The target is a heavy metal transport/detoxification protein from Pseudomonadota. Its site is a mostly helical surface, which a nanobody (VHH) meets with all three CDR loops.

Target sequence: MEFHVEGMTCGGCARSVTKAIELVDPQASVQADPASRRVQVQTSASESQIVAALTDAGFPPRTA

Starting nanobody: QVQLVESGGGLVQPGGSLRLSCAASGSISSMLRVGWYRQAPGEQRESVASMLKSGVTLYADSVKGRFTISRDNAKNTVALQMNSLKPEDTAVYYCHAVSRRGYDTVDYWGQGTQVTVSS

In silico complex, binder last:
């Protein structure tokens, strides 16, 4: 699944995004690119769980 | 610094129920994740039930339909209602919380409470 995260503007923000997803699924594969504001996630968790975790962390996503 | 203190553990027969409670010394409403882990003798610690800040719940497959996590933000408590208990549920249960710290996170753990399910 892929998201646009407008607030992910730097490497530190990308780290926070990755950690938020890992709270839902520690086995997730996460590729967060602040240059494009895009996040790619391979996970067995639902999209709604990932969206909730990102929003809680202050990084509300939009579906790409 | 947040301190977590568990209570409510004990000995129960199979099919019985217990309610665990975790009192936090600080606000839990801002925690990214609160929940419960367990560890049986000779086993790795495993996540049992957790709740995200938004209220979304996550359960281990082995406890779905039997356990219910809840929280009370006003009382700074997290509870785990455990129904239909099985001998396999015997473990030390730990309260766990994750807070934001800058771009990183901090984990807080309780000292654990023993739950024993035996006939």
């Amino acid at each position: 699944m892929e998201f646009h995260v407008e607030g992910m503007t730097c490497g530190g923000c990308a780290r926070s995004v990755t950690k938020a997803i890992e709270l839902v699924d520690p086995q997730a594969s996460v590729q967060a690119d602040p240059a494009s504001r895009r996040v790619q996630v391979q996970t067995s968790a639902s999209e709604s769980q990932i969206v909730a975790a990102l929003t809680d962390a202050g990084f509300p996503p939009r579906t790409a | 610094q947040v301190q977590l203190v568990e209570s409510g553990g004990g000995l129960v027969q199979p099919g019985g129920s217990l309610r665990l409670s975790c009192a936090a010394s600080g606000s839990i409403s801002s925690m990214l994740r609160v929940g419960w882990y367990r560890q049986a003798p000779g086993e790795q610690r495993e996540s049992v039930a957790s709740m995200l800040k938004s209220g979304v719940t996550l359960y281990a497959d082995s406890v779905k339909g039997r356990f219910t996590i809840s929280r009370d933000n006003a009382k700074n408590t997290v509870a785990l209602q455990m129904n239909s208990l099985k001998p396999e549920d015997t473990a030390v249960y730990y309260c766990h919380a994750v807070s934001r710290r800058g771009y990183d996170t901090v984990d807080y753990w309780g000292q654990g409470t023993q739950v024993t399910v035996s006939s």

Initially, the binder's CDR1 rests on target L23, CDR2 lies along target Q49, A53 and D56, and CDR3 reaches the stretch from target G12 to K19. Numbering is sequential along each chain, not an antibody scheme. All structures and binding effects here are computed, not measured.

## Variant 1: K53Y/Y103L

K53Y/Y103L is computed to be strongly unfavorable. In the starting binder, K53 in CDR2 contacts target D56, while Y103 in CDR3 covers target G12 and C13 and makes a backbone hydrogen bond to S16. The variant has no reliable pose, and the two effects cannot be separated here.

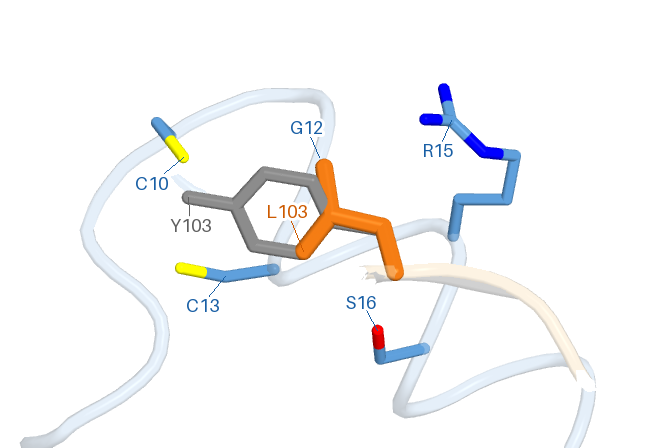
Y103L, overlaid on the earlier pose near target G12, C13 and S16, with the old side chain gray, the new one orange and target residues blue. These views use one predicted model apiece and draw its polar contacts as dashes; some don't hold up in repeat predictions, and the text doesn't count them.

## Variant 2: Y103N

On its own, Y103N is computed to be highly unfavorable, and the binder can no longer be placed with confidence. Target G12 has no side chain, so it probably offers a flat surface that a ring covers better than a small amide.

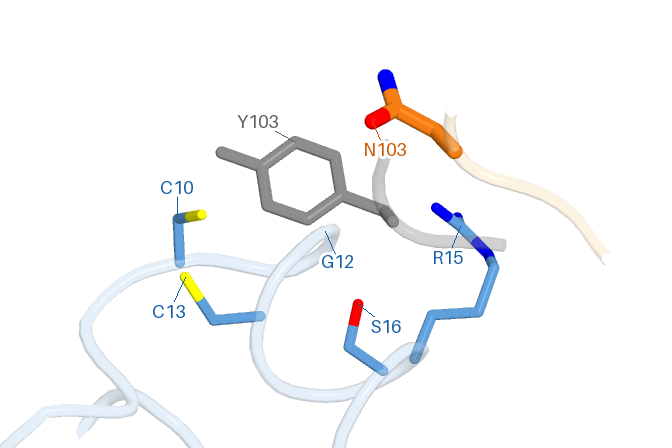
Y103N beside target G12, C13 and S16.

## Variant 3: V56I

V56I, in CDR2, is computed to be unfavorable. Valine grazes target Q49 and A52, whereas isoleucine grazes S48 and A52. Binder Y103 also gains contact with target C10, so the contacts do not readily explain the decline.

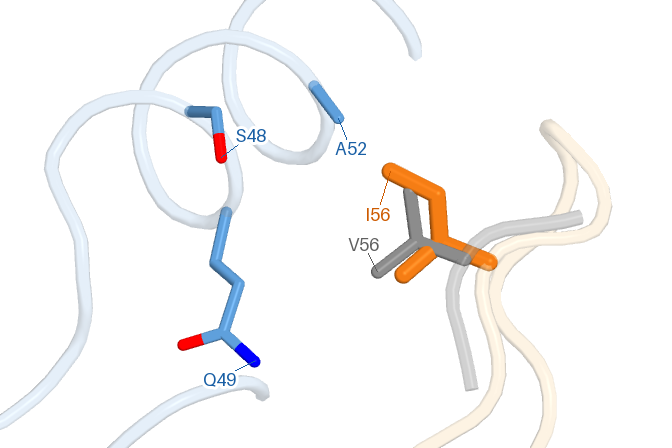
V56I with target S48, Q49 and A52.

## Variant 4: R33K

The CDR1 change R33K is computed to be favorable and enters the working design. Lysine keeps arginine's packing against target L23 and adds a hydrogen bond to that residue's backbone. The smaller cationic tip may fit this spot better.

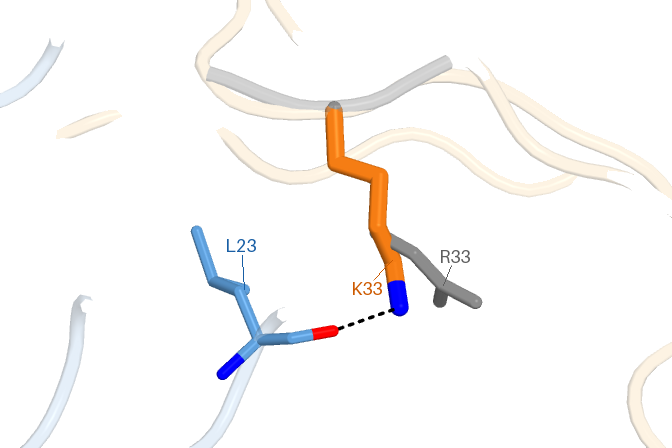
R33K next to target L23.

## Variant 5: V56Q

V56Q is computed to be strongly unfavorable. Glutamine packs against target Q49, where valine only brushes Q49 and A52. Despite the closer contact, a longer, polar side chain may be costly to accommodate here.

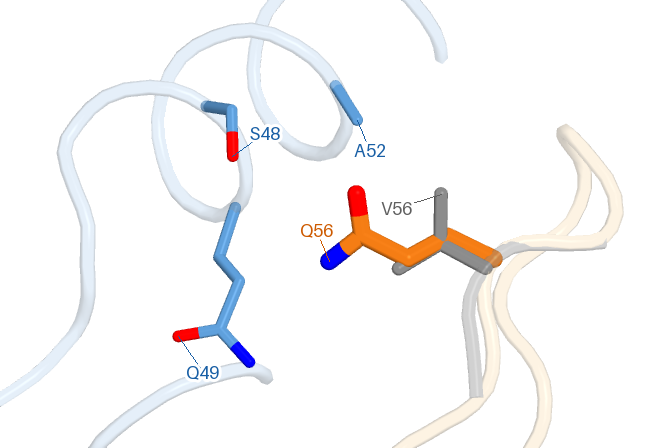
V56Q near target S48, Q49 and A52.

## Variant 6: L32W/K33W

In CDR1, L32W/K33W is computed to be unfavorable. Both positions still touch target L23, with W32 adding target K19, A20 and A57, and W33 adding V24 and A53. The pose shifts, bringing binder Y37 to target L23 and P26, and binder Q44 to target Q27.

The binder loses its K33 hydrogen bond, L52 packing on target A53, K53 packing on target D56, and the Y103 bond to target S16. The bulky rings seem to gain contacts at the other loops' expense.

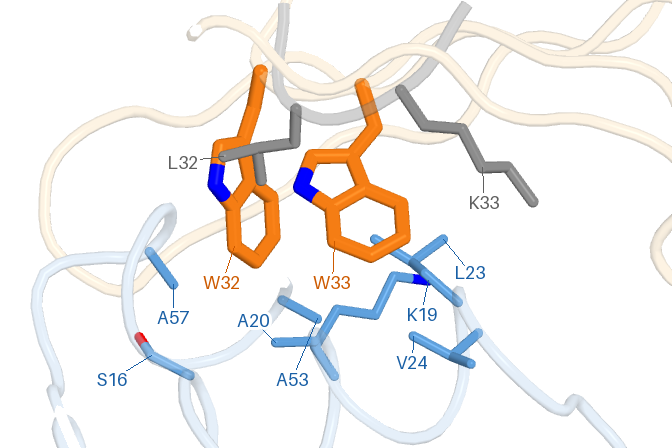
L32W/K33W among target K19, A20, L23, V24, A53 and A57.

## Variant 7: R101Y/Y103A

The CDR3 pair R101Y/Y103A is computed to be very unfavorable, with no dependable pose. Binder R101 has no stable target contact to lose, so removing the ring from target G12 and C13 is the likelier cause, though it is not isolated.

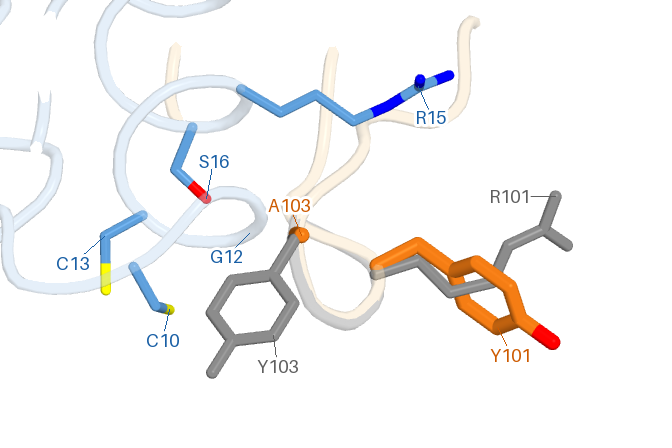
R101Y/Y103A with target G12, C13 and S16.

## Variant 8: L32I/R100Y

L32I/R100Y is computed to be strongly unfavorable. In the working design, L32 lies against target L23, and R100 touches target A57 and hydrogen-bonds to its backbone. The variant's placement is uncertain, and either altered branching at 32 or a rigid ring at 100 could be responsible.

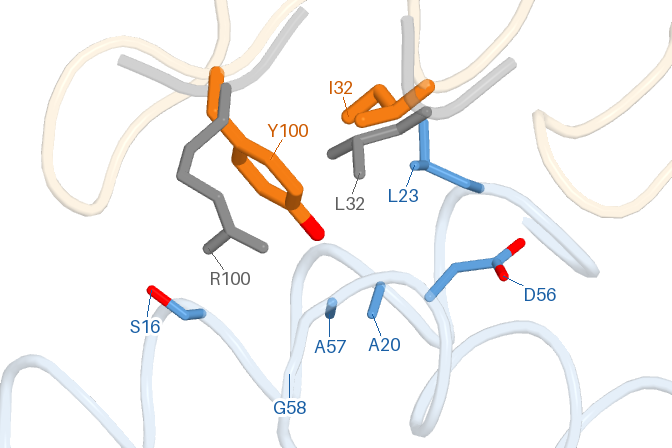
L32I/R100Y near target L23, D56 and A57.

## Variant 9: L52G

For L52G, in CDR2, the effect is computed to be highly unfavorable, and no clear binding mode emerges. Glycine removes the side chain resting on target A53, which probably leaves a gap and may loosen the loop.

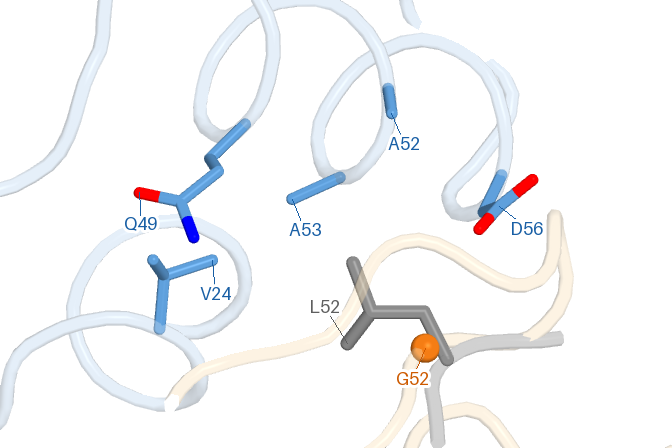
L52G opposite target V24, A52, A53 and D56.

## Variant 10: D104Y

D104Y is computed to be very unfavorable. The CDR3 aspartate forms a salt bridge with target R15, which neutral tyrosine cannot replace. Losing that pairing plausibly explains why the variant finds no convincing pose.

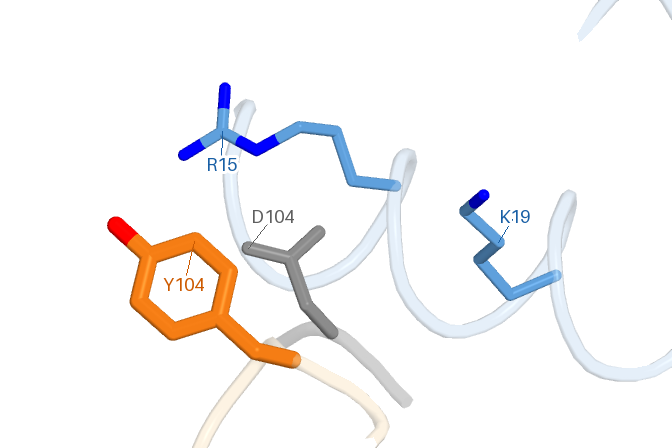
D104Y with target R15 and K19.

## Variant 11: K53Y

Alone, K53Y is computed to be roughly neutral, and the working design keeps lysine. Tyrosine preserves the packing and backbone hydrogen bond with target D56, while binder V56 gains packing on target A52. A main-chain bond may explain this tolerance, which points to Y103L as the main liability in variant 1.

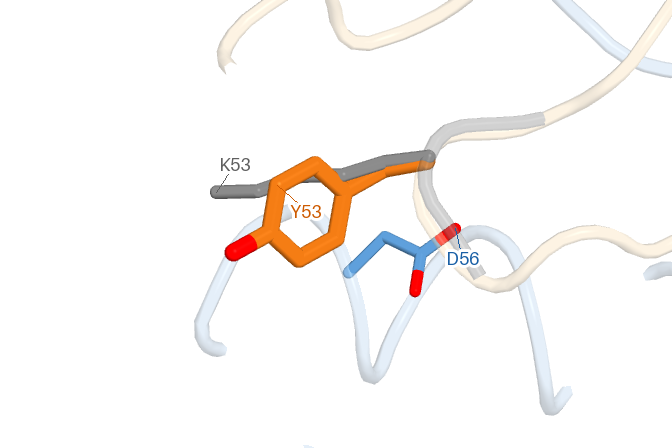
K53Y beside target D56.

## Variant 12: V56W/Y103D

V56W/Y103D is computed to be strongly unfavorable and yields no reliable complex. It puts bulk where valine skims target Q49 and A52, and a charge where tyrosine covers target G12 and C13. Both positions are sensitive to single changes, so both may contribute.

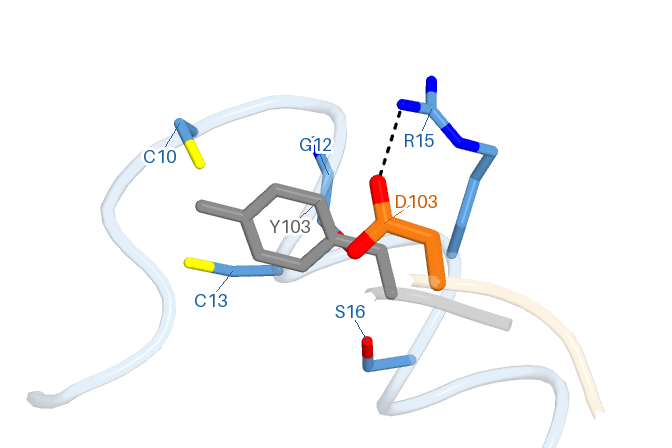
Y103D near target G12, C13 and S16.

## Variant 13: V56P/T57Q

In CDR2, V56P/T57Q is computed to be favorable, and both changes join the working design. Proline turns a glancing contact with target A52 into packing, while glutamine, like threonine, only brushes target Q49. A compact ring may fit closely and steady the loop, but neither change is tested alone.

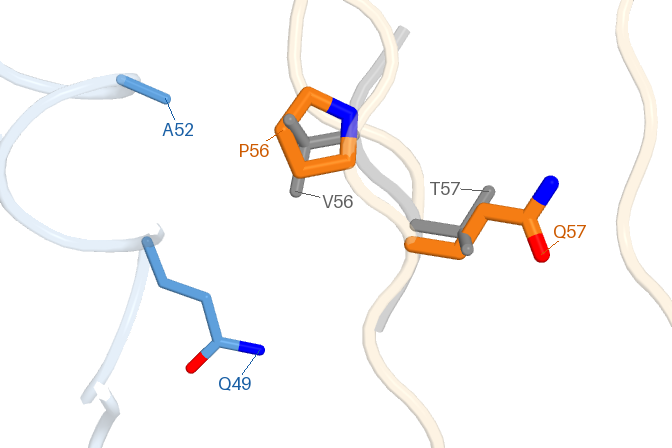
V56P/T57Q with target Q49 and A52.

## Variant 14: L58Y

L58Y is computed to be highly unfavorable, leaving the pose unresolved. The CDR2 leucine sits against target V24 and Q49, a space that may be too tight for a larger ring with a hydroxyl.

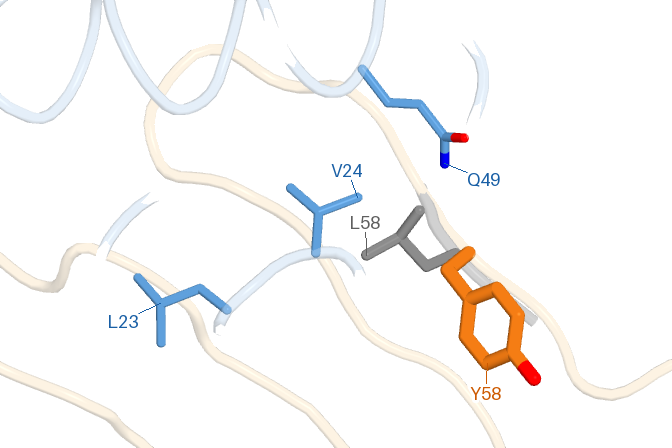
L58Y facing target L23, V24 and Q49.

## Variant 15: L32R

The effect of L32R is computed to be strongly unfavorable. Arginine keeps contact with target L23 and reaches A57, but binder R100 loses both its packing and its hydrogen bond there. The two arginines may crowd or repel each other.

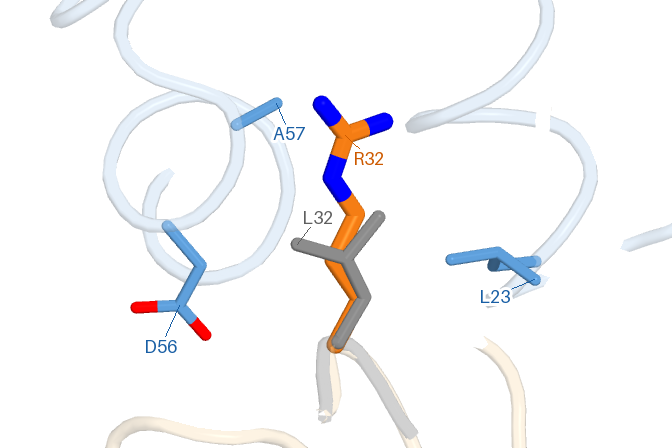
L32R near target L23, D56 and A57.

## Variant 16: R100Q

R100Q, in CDR3, is computed to be favorable and is carried forward. Glutamine retains the packing on target A57 and the bond to its backbone, and binder L32 gains contact with target D56. A shorter, neutral donor may do the same job while leaving L32 more room.

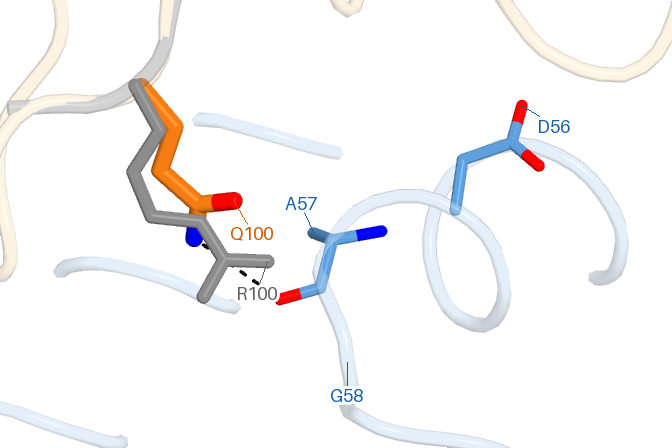
R100Q beside target D56, A57 and G58.

## Variant 17: K33R/S99T

K33R/S99T is computed to be unfavorable. Arginine keeps both the packing and the hydrogen bond with target L23, and binder position 99 has no persistent contact either way. The contacts leave the result unexplained, although it agrees with the earlier preference for lysine.

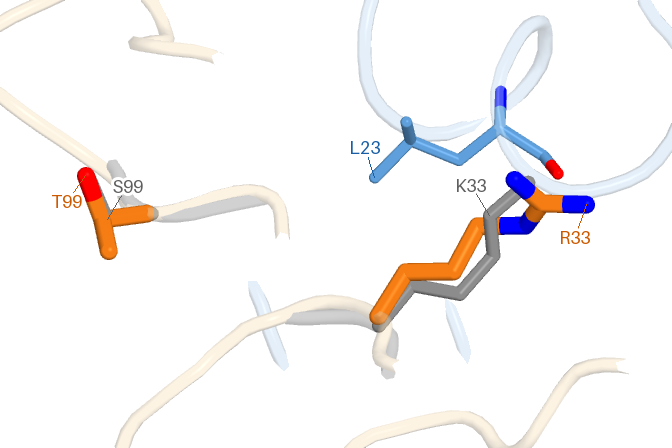
K33R/S99T with target L23.

## Variant 18: K33R/Q100L

Together, the changes in K33R/Q100L are computed to be very unfavorable. Arginine maintains the contacts with target L23, but leucine loses the bond to target A57 and merely grazes it and S16. Binder L52 also loses its packing on target A53. The missing donor probably matters, though K33R may share the cost.

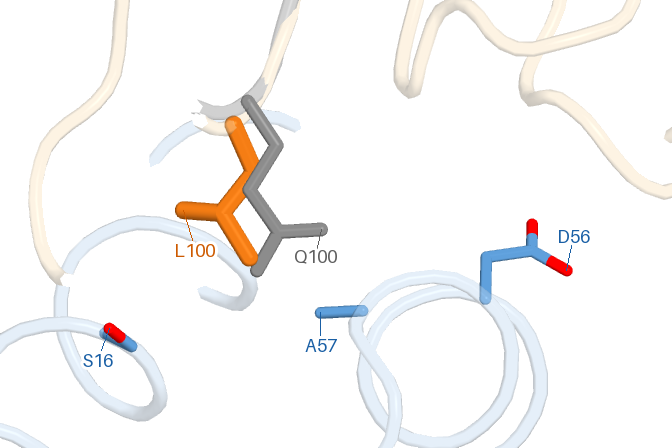
Q100L near target S16, D56 and A57.

## What the target wants

The best design carries R33K/V56P/T57Q/R100Q. It is computed to be far more favorable than the start, with a confidently predicted interface.

Final nanobody: QVQLVESGGGLVQPGGSLRLSCAASGSISSMLKVGWYRQAPGEQRESVASMLKSGPQLYADSVKGRFTISRDNAKNTVALQMNSLKPEDTAVYYCHAVSQRGYDTVDYWGQGTQVTVSS

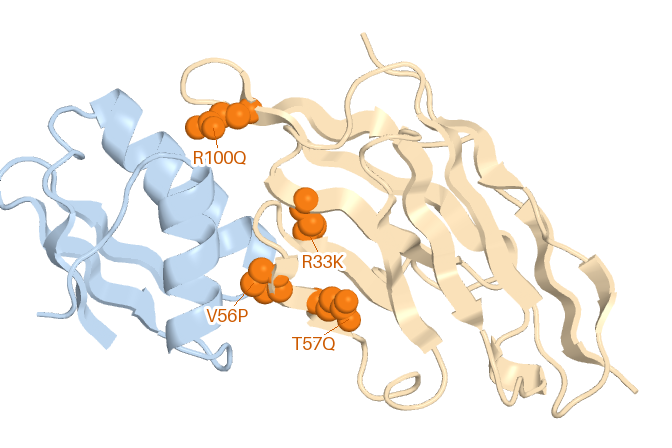
The final complex, with the target pale blue, the binder pale orange and side chains that differ from the start as orange spheres.

The predictions favor moderate-sized aliphatic side chains against the helices: binder L32 and V98 on target L23, L52 on target A53, and L58 on target V24 and Q49. In CDR3, they favor aromatic Y103 over target G12 and C13, and acidic D104 opposite target R15.

Hydrogen-bond donors suit the target's backbone at L23 and A57, with lysine at binder 33 and glutamine at binder 100 each preferred to arginine. Target D56 is held by binder S54 and the backbone of position 53, which accepts lysine or tyrosine. Nearby, compact P56 paired with Q57 is favored in the binder.

The predictions argue against enlarging binder position 56, placing paired tryptophans in CDR1, or using arginine at 32 or tyrosine at 58. They also disfavor giving up the leucine at 52, the ring at 103 or the charge at 104. Added contacts appear to be of little value when they displace existing ones.